# Editing a minibinder against a pyridoxamine 5'-phosphate oxidase family protein

A loop tryptophan was the most distinctive residue of the binding site on this target, a pyridoxamine 5'-phosphate oxidase family protein from Micromonospora. The binder was an 82-residue miniprotein. All structures and binding outcomes here were computed, and none was measured.

Target sequence: MVDREPVAEPSFASEGSTPTPWSRAHERLAEAGEFYLSTVRPDGRPHAVPLLGMWLDGAMYFCSSESAQKVRNLAANPQCVLTAAGPDLDLSIEGTASRVTDKETLERVADGYGTKHGWPVTVVDGGLDGDGIGPAPYVVYEVTPAKVIGMDKEAGFNVTRWRFA

Starting binder: MKKIILSEKEVNSLIRQGRTFYAQMNDGYEDEPIFDFDVEEKMSKTKSIEKVKDGDKYKYIVETDLNKGELALLLYYLLVLN

The two are predicted to dock like this:
């Protein structure tokens, strides 16, 4: 996937302030490694769990045990939210999750776990091997963003909304 | 084996990462275990974990063959769950 430039729209802004630039949100996404993933159970109850993820090529990636509750939730409803709090900018990423099985993308995600999280996972058939941590294989998800919401805690306390085409 | 000196802040950061690993592997699915982390096997790759007084704070001196992710999860198991 190619990293895209979303359309920015301020939702709320201090008088005289400008919307938070996407470049700041994009930098914080690239820096953040820990997210809360919110999904919907088949019975409609929400589920939220922390995970180790990465922003890569314009999408969020994470891996999971195939038998995890989040995998069951996403199989029934691929809509999800990833949230990350930061010192200067809080982010909410709304999108849809899809299973990643192609070797090229799996290799990029595995490299990201190694470099970003110190977790040198390796690619196996249809997923990742966890290098002695967790079950094997891990399944990988790509979350394609539709909208990002940022709460800027420094520049005018703006709320900015970024929409992806 | 690698000798690593960790401040309290760095240990807390690793524990937080280890907690996220634990939650990612065991995300509350109806009390079913998803992953069984072998603490004894990981300890066999670890020579020592020492908490040492450093002024009015503490630091940890760790000698281990574990990778960073394994260490984070081991520290979570030993210092929080155990």
């Amino acid at each position: 996937m190619v990293d895209r430039e979303p359309v920015a729209e301020p939702s709320f802004a201090s008088e005289g302030s400008t919307p938070t630039p996407w470049s700041r949100a994009h930098e914080r996404l690239a820096e953040a490694g820990e997210f809360y993933l919110s999904t919907v159970r088949p019975d409609g109850r929400p589920h939220a769990v922390p995970l180790l993820g990465m922003w890569l090529d314009g999408a969020m990636y994470f891996c999971s045990s195939e038998s995890a509750q989040k995998v069951r939730n996403l199989a029934a409803n691929p809509q999800c939210v990833l949230t990350a709090a930061g010192p200067d900018l809080d982010l909410s990423i709304e999108g849809t999750a899809s299973r990643v099985t192609d070797k090229e993308t799996l290799e990029r995600v595995a490299d990201g776990y190694g470099t970003k999280h110190g977790w040198p996972v390796t690619v196996v058939d249809g997923g990742l091997d966890g290098d002695g941590i967790g079950p094997a294989p891990y399944v990988v998800y790509e979350v394609t963003p539709a909208k990002v919401i940022g709460m800027d805690k420094e520049a005018g306390f703006n709320v900015t909304r970024w929409r992806f085409a | 084996m690698k000798k690593i000196i960790l401040s309290e802040k760095e240990v807390n950061s690793l524990i937080r990462q280890g907690r996220t690993f634990y939650a990612q592997m065991n995300d509350g699915y109806e009390d079913e275990p998803i992953f069984d982390f072998d603490v004894e096997e990981k300890m066999s790759k670890t020579k020592s974990i020492e908490k040492v007084k450093d002024g009015d704070k503490y630091k940890y001196i760790v000698e281990t063959d574990l990778n960073k992710g394994e260490l984070a999860l081991l520290l979570y198991y030993l210092l929080v769950l155990n």

Each mutant was compared with the parent sequence, meaning the best design up to that point.

## T20H

In helix 1, binder T20 packed against the target's strand residues P50, L51 and L52. T20H made predicted binding no different, and the parent sequence stayed. Histidine touched target L52 and hydrogen-bonded to E34 but left P50 and L51, perhaps an even trade.

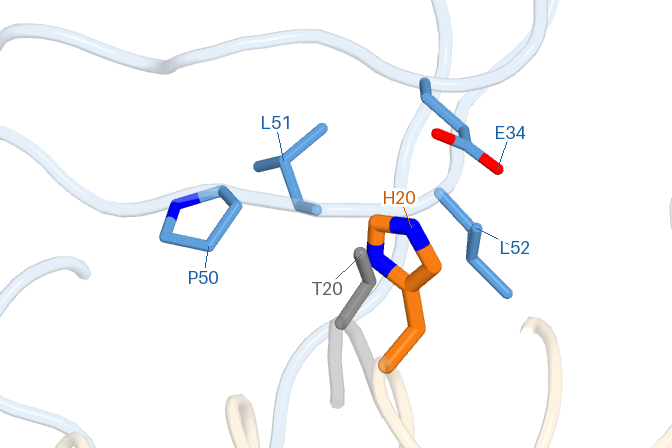
T20H near target E34, P50, L51 and L52, with the old side chain gray, the new one orange and target residues blue. Dashes in these pictures mark polar contacts in a single prediction; the text follows the consensus of the predictions, so the two can differ.

## F21N

Binder F21, also in helix 1, rested on target L52 and the tryptophan, W119. The F21N variant lost predicted affinity and was discarded. No reliable pose emerged, but a small polar amide probably suited these hydrophobic neighbors poorly.

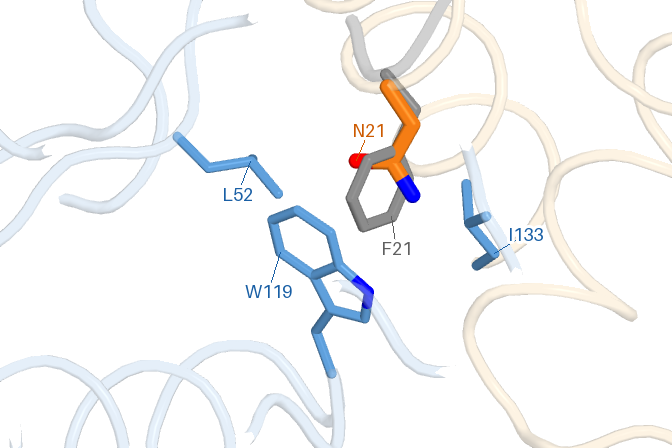
F21N with target L52, W119 and I133.

## I34A

The binder's loop residue I34 lay against target S65 and A68. The computed consequence of I34A for complex formation was negligible, so it was not adopted. Alanine made no lasting target contact, suggesting that isoleucine's packing had contributed little.

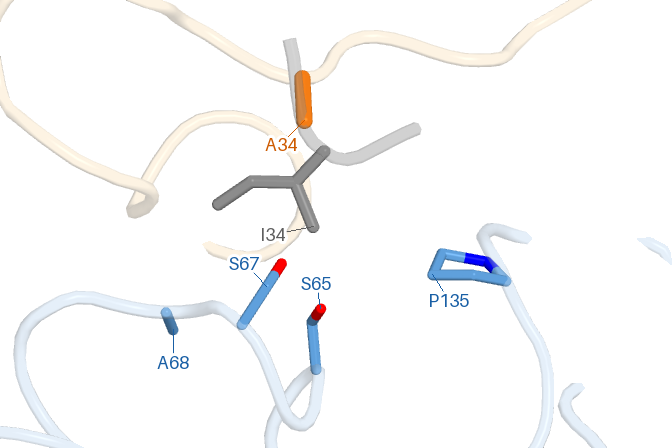
I34A beside target S65, S67, A68 and P135.

## D27E

From a loop, binder D27 touched target V49, A68 and Q69, and it engaged K70 through a salt bridge and a hydrogen bond to the backbone. With D27E engineered in, the target was predicted to find the binder a looser partner, and aspartate stayed. The mutant could not be placed with confidence. Glutamate preserved the charge, so its extra methylene may have disturbed a close fit.

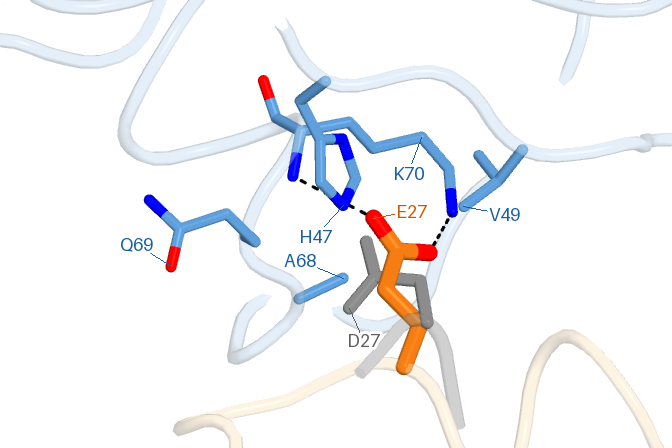
D27E among target H47, V49, A68, Q69 and K70.

## T20I

Binder T20 still sat on target P50, L51 and L52. T20I greatly stabilized the modelled complex, and this mutant became the parent sequence. Isoleucine retained that packing and also reached target E34. Like threonine it branches at the beta carbon, but it is wholly nonpolar, which probably let it cover the hydrophobic strand better than threonine or histidine had.

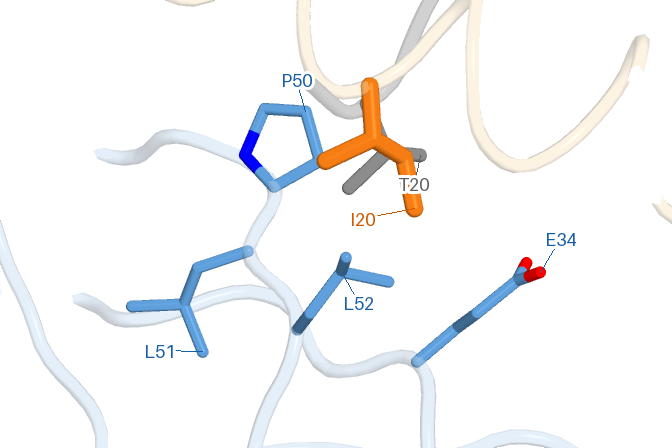
T20I against target E34, P50, L51 and L52.

## F35S

Binder F35, in a loop, packed on the target's loop residues I133, G134 and P135. F35S made predicted binding much weaker and was rejected. Serine held no steady contact and the binder shifted, suggesting that a bulky side chain had anchored it here.

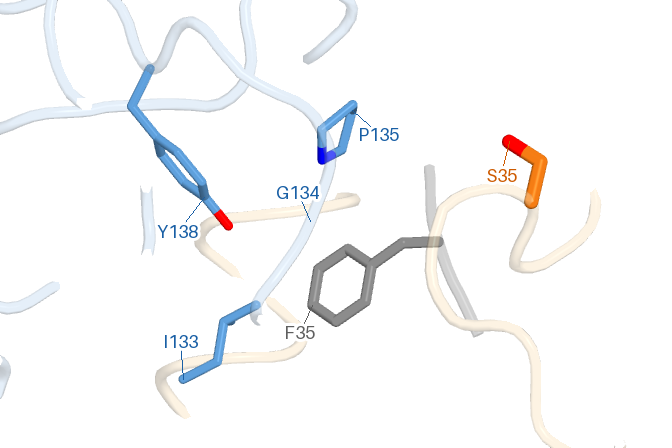
F35S with target I133, G134, P135 and Y138.

## E41Y

Binder E41, in helix 2, had no persistent contact with the target. The E41Y variant gained predicted affinity and became the parent sequence, alongside T20I. Tyrosine made no persistent contact either. Elsewhere, binder Q24 regained hydrogen bonds to the backbone of target L52 and C63, but other interactions disappeared, and the contacts did not explain the gain.

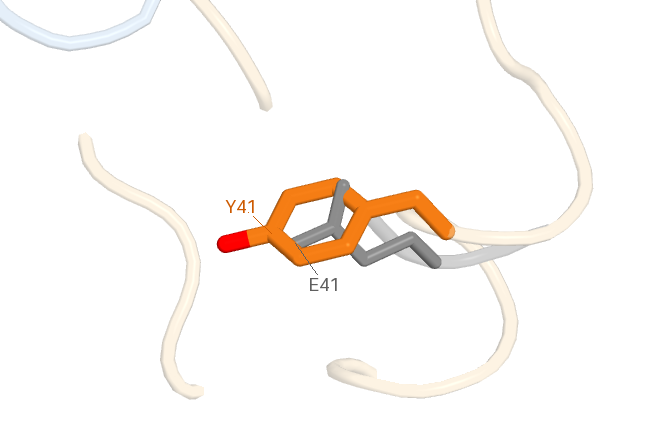
E41Y, with no target residue near enough to draw.

## Q17M

In helix 1, binder Q17 now hydrogen-bonded to target H117 and leaned on W119. For complex formation, Q17M brought a large predicted loss, so glutamine remained. Methionine packed on target L52 instead. Its thioether could not replace an amide as a hydrogen-bond donor, which may account for part of the cost.

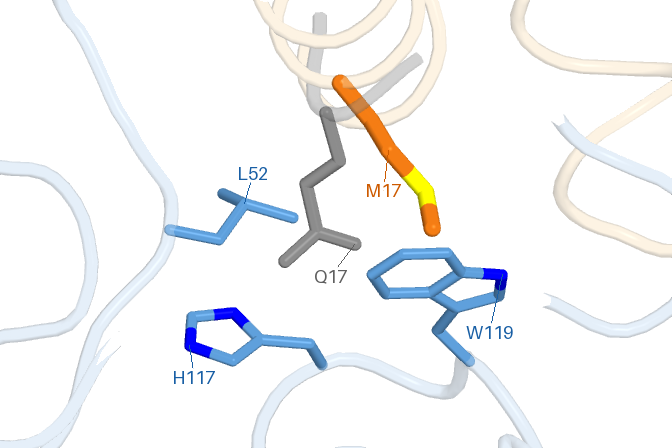
Q17M near target L52, H117 and W119.

## F35D

Binder F35 still covered target I133, G134 and P135. With F35D, the target was expected to find the binder a far looser partner, and the edit was dropped. As with serine, steady contact vanished and the pose moved. A short, charged side chain seemed unable to cover this nonpolar loop.

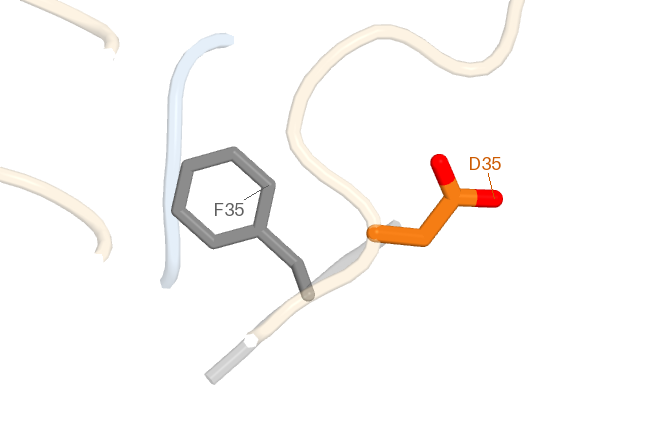
F35D, with the old binder laid onto the new pose and no target residue close enough to show.

## G69M

Binder G69, in helix 3, only grazed target W119 and I133. G69M stabilized the predicted complex and joined T20I and E41Y in the parent sequence. Methionine packed against target L52 and W119, while its backbone hydrogen-bonded to that of target G118. The flexible, nonpolar side chain probably filled space that glycine had left empty.

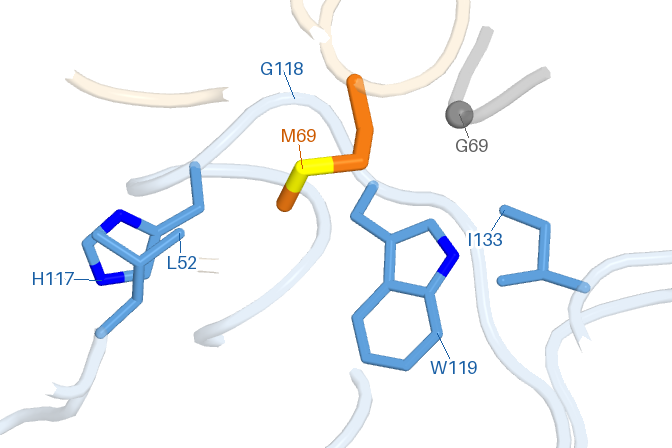
G69M amid target L52, H117, G118, W119 and I133.

## Q17W

In this parent sequence, binder Q17 touched target L52 and hydrogen-bonded to the backbone of H117. Q17W made computed binding weaker and was set aside. Tryptophan packed on target E34, L52 and H117 without that hydrogen bond. As with methionine, hydrophobic contact apparently did not make up for a slim, polar side chain.

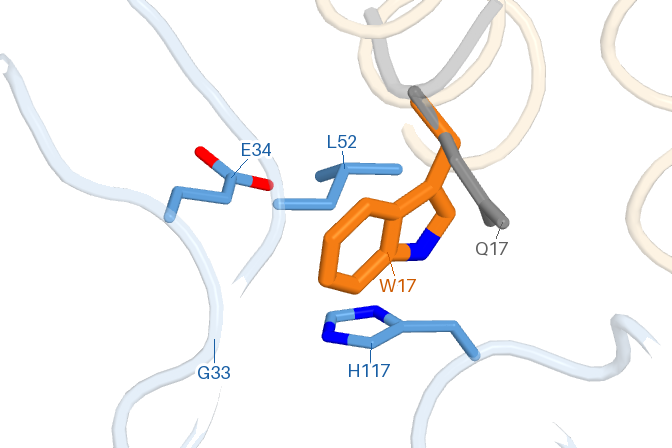
Q17W beside target G33, E34, L52 and H117.

## A23T

Binder A23, in helix 1, touched target P50. The A23T variant roughly kept its predicted affinity and was not carried forward. Threonine also touched only P50, so its added bulk seemed to find nothing new.

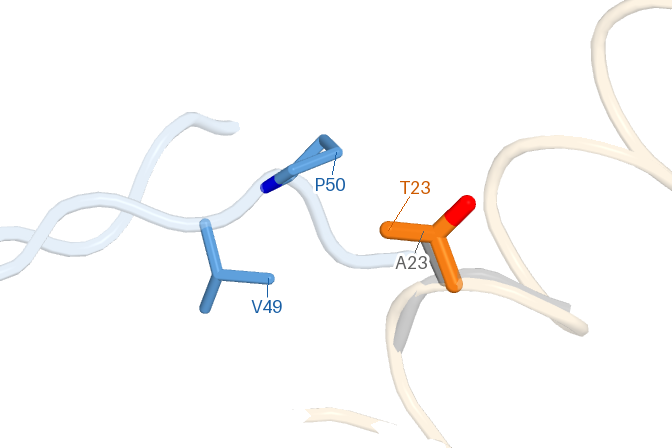
A23T next to target V49 and P50.

## F21Q

By now, binder F21 packed on target L52, W119 and I133. The modelled consequence of F21Q for complex formation was a loss, and phenylalanine stayed. Glutamine reached the same residues. Taken with F21N, this suggested that the patch preferred a broad nonpolar face to an amide, which gives up hydrogen bonds to water on burial.

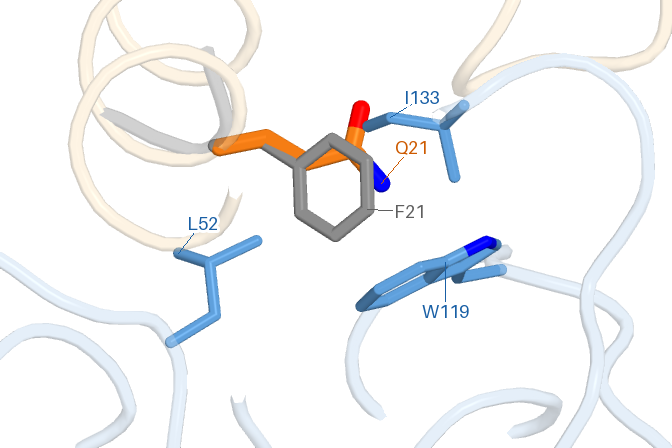
F21Q against target L52, W119 and I133.

## A23V

Binder A23 again started out against target P50. With A23V, the target was predicted to find an essentially unchanged partner, so the parent sequence stood. Valine, like threonine, reached only P50, implying that modest changes in size or polarity mattered little here.

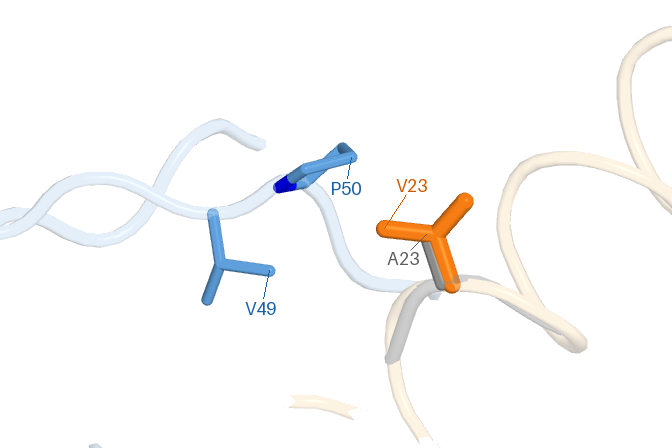
A23V alongside target V49 and P50.

## K9E

Binder K9, in helix 1, made no stable target contact. K9E left the computed complex about as stable as before and was not retained. Glutamate made none either, so the charge reversal probably lay too far from the target to matter.

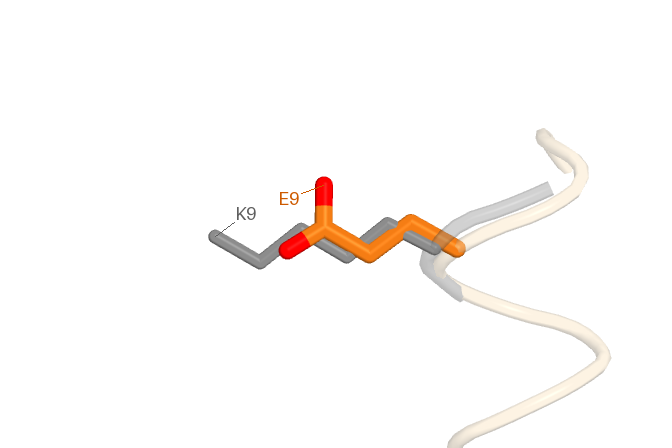
K9E, with no target residue within drawing range.

## I34N

Binder I34 now only brushed target S65, S67 and P135. I34N made predicted binding weaker and was rejected. Asparagine still brushed both serines. Since alanine had been tolerated in an earlier parent sequence, lost packing was an unconvincing explanation, and the contacts offered no clear cause.

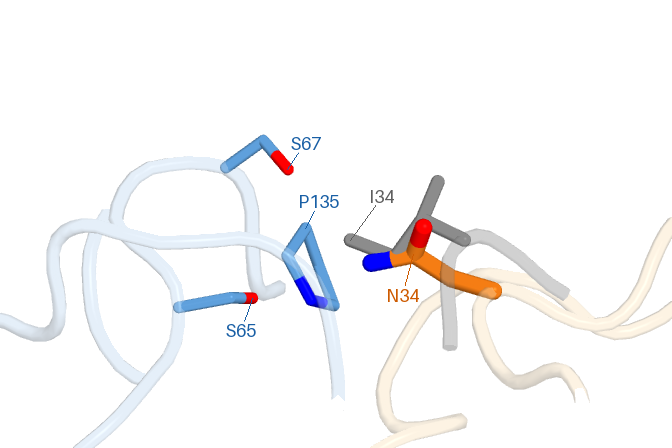
I34N near target S65, S67 and P135.

## F35L

Binder F35 at this stage packed on target I133 and G134. The F35L variant approximately kept its expected affinity, and the parent sequence was unchanged. Leucine held on to I133, suggesting that aromaticity was dispensable if the side chain was large enough to reach it.

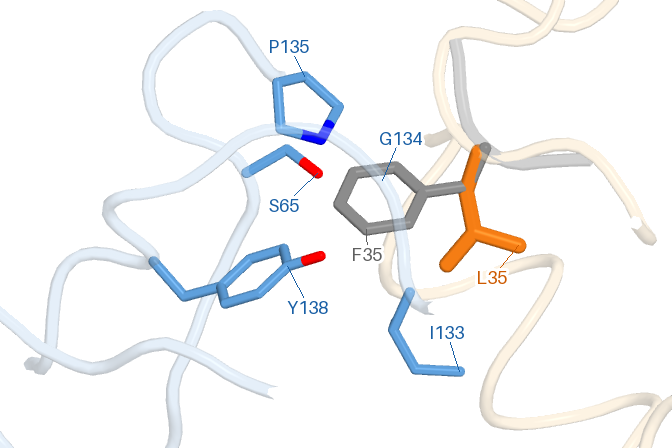
F35L with target S65, I133, G134, P135 and Y138.

## F35H

Binder F35 again began on target I133 and G134. For complex formation, F35H made no appreciable predicted difference, and it was not adopted. Histidine preserved that packing and hydrogen-bonded to target S65. Across the substitutions here, sufficient bulk seemed to matter more than strict hydrophobicity.

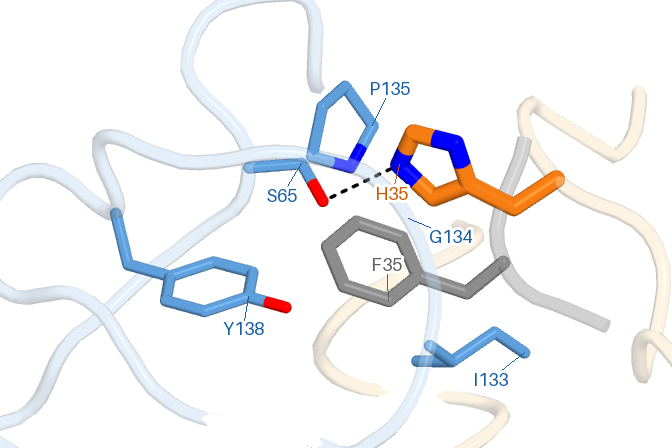
F35H among target S65, I133, G134, P135 and Y138.

## The final design

The best design carried T20I, E41Y and G69M. It was predicted to bind far better than the starting binder, with a confidently modelled interface.

Final binder: MKKIILSEKEVNSLIRQGRIFYAQMNDGYEDEPIFDFDVEYKMSKTKSIEKVKDGDKYKYIVETDLNKMELALLLYYLLVLN

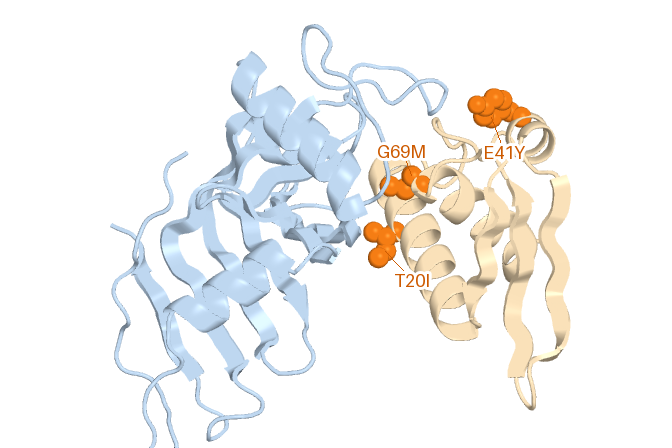
The whole final complex, with the target pale blue, the binder pale orange and side chains that differ from the start as orange spheres.

## What the target wanted from a binder

The predictions favored nonpolar coverage of target P50, L51, L52, W119 and I133. The binder supplied it with branched I20 on the strand, aromatic F21 against L52, W119 and I133, and flexible M69 against L52 and W119. Binder position 35 needed enough bulk to reach target I133, with phenylalanine, leucine and histidine all serving.

Around this packing, the predictions favored short, acidic binder D27 at target K70 and polar binder Q17 at target H117. Binder R16 formed a salt bridge with target E34, Q24 hydrogen-bonded to the target backbone and M25 packed on target Y138, though none of these was edited. Binder Y41 helped for unexplained reasons, while positions 9 and 23 tolerated the edits tried.

The changes to avoid in the binder, by these predictions, were small polar or acidic residues at 35, amides at 21, large hydrophobic residues at 17, a longer acid at 27 and asparagine at 34.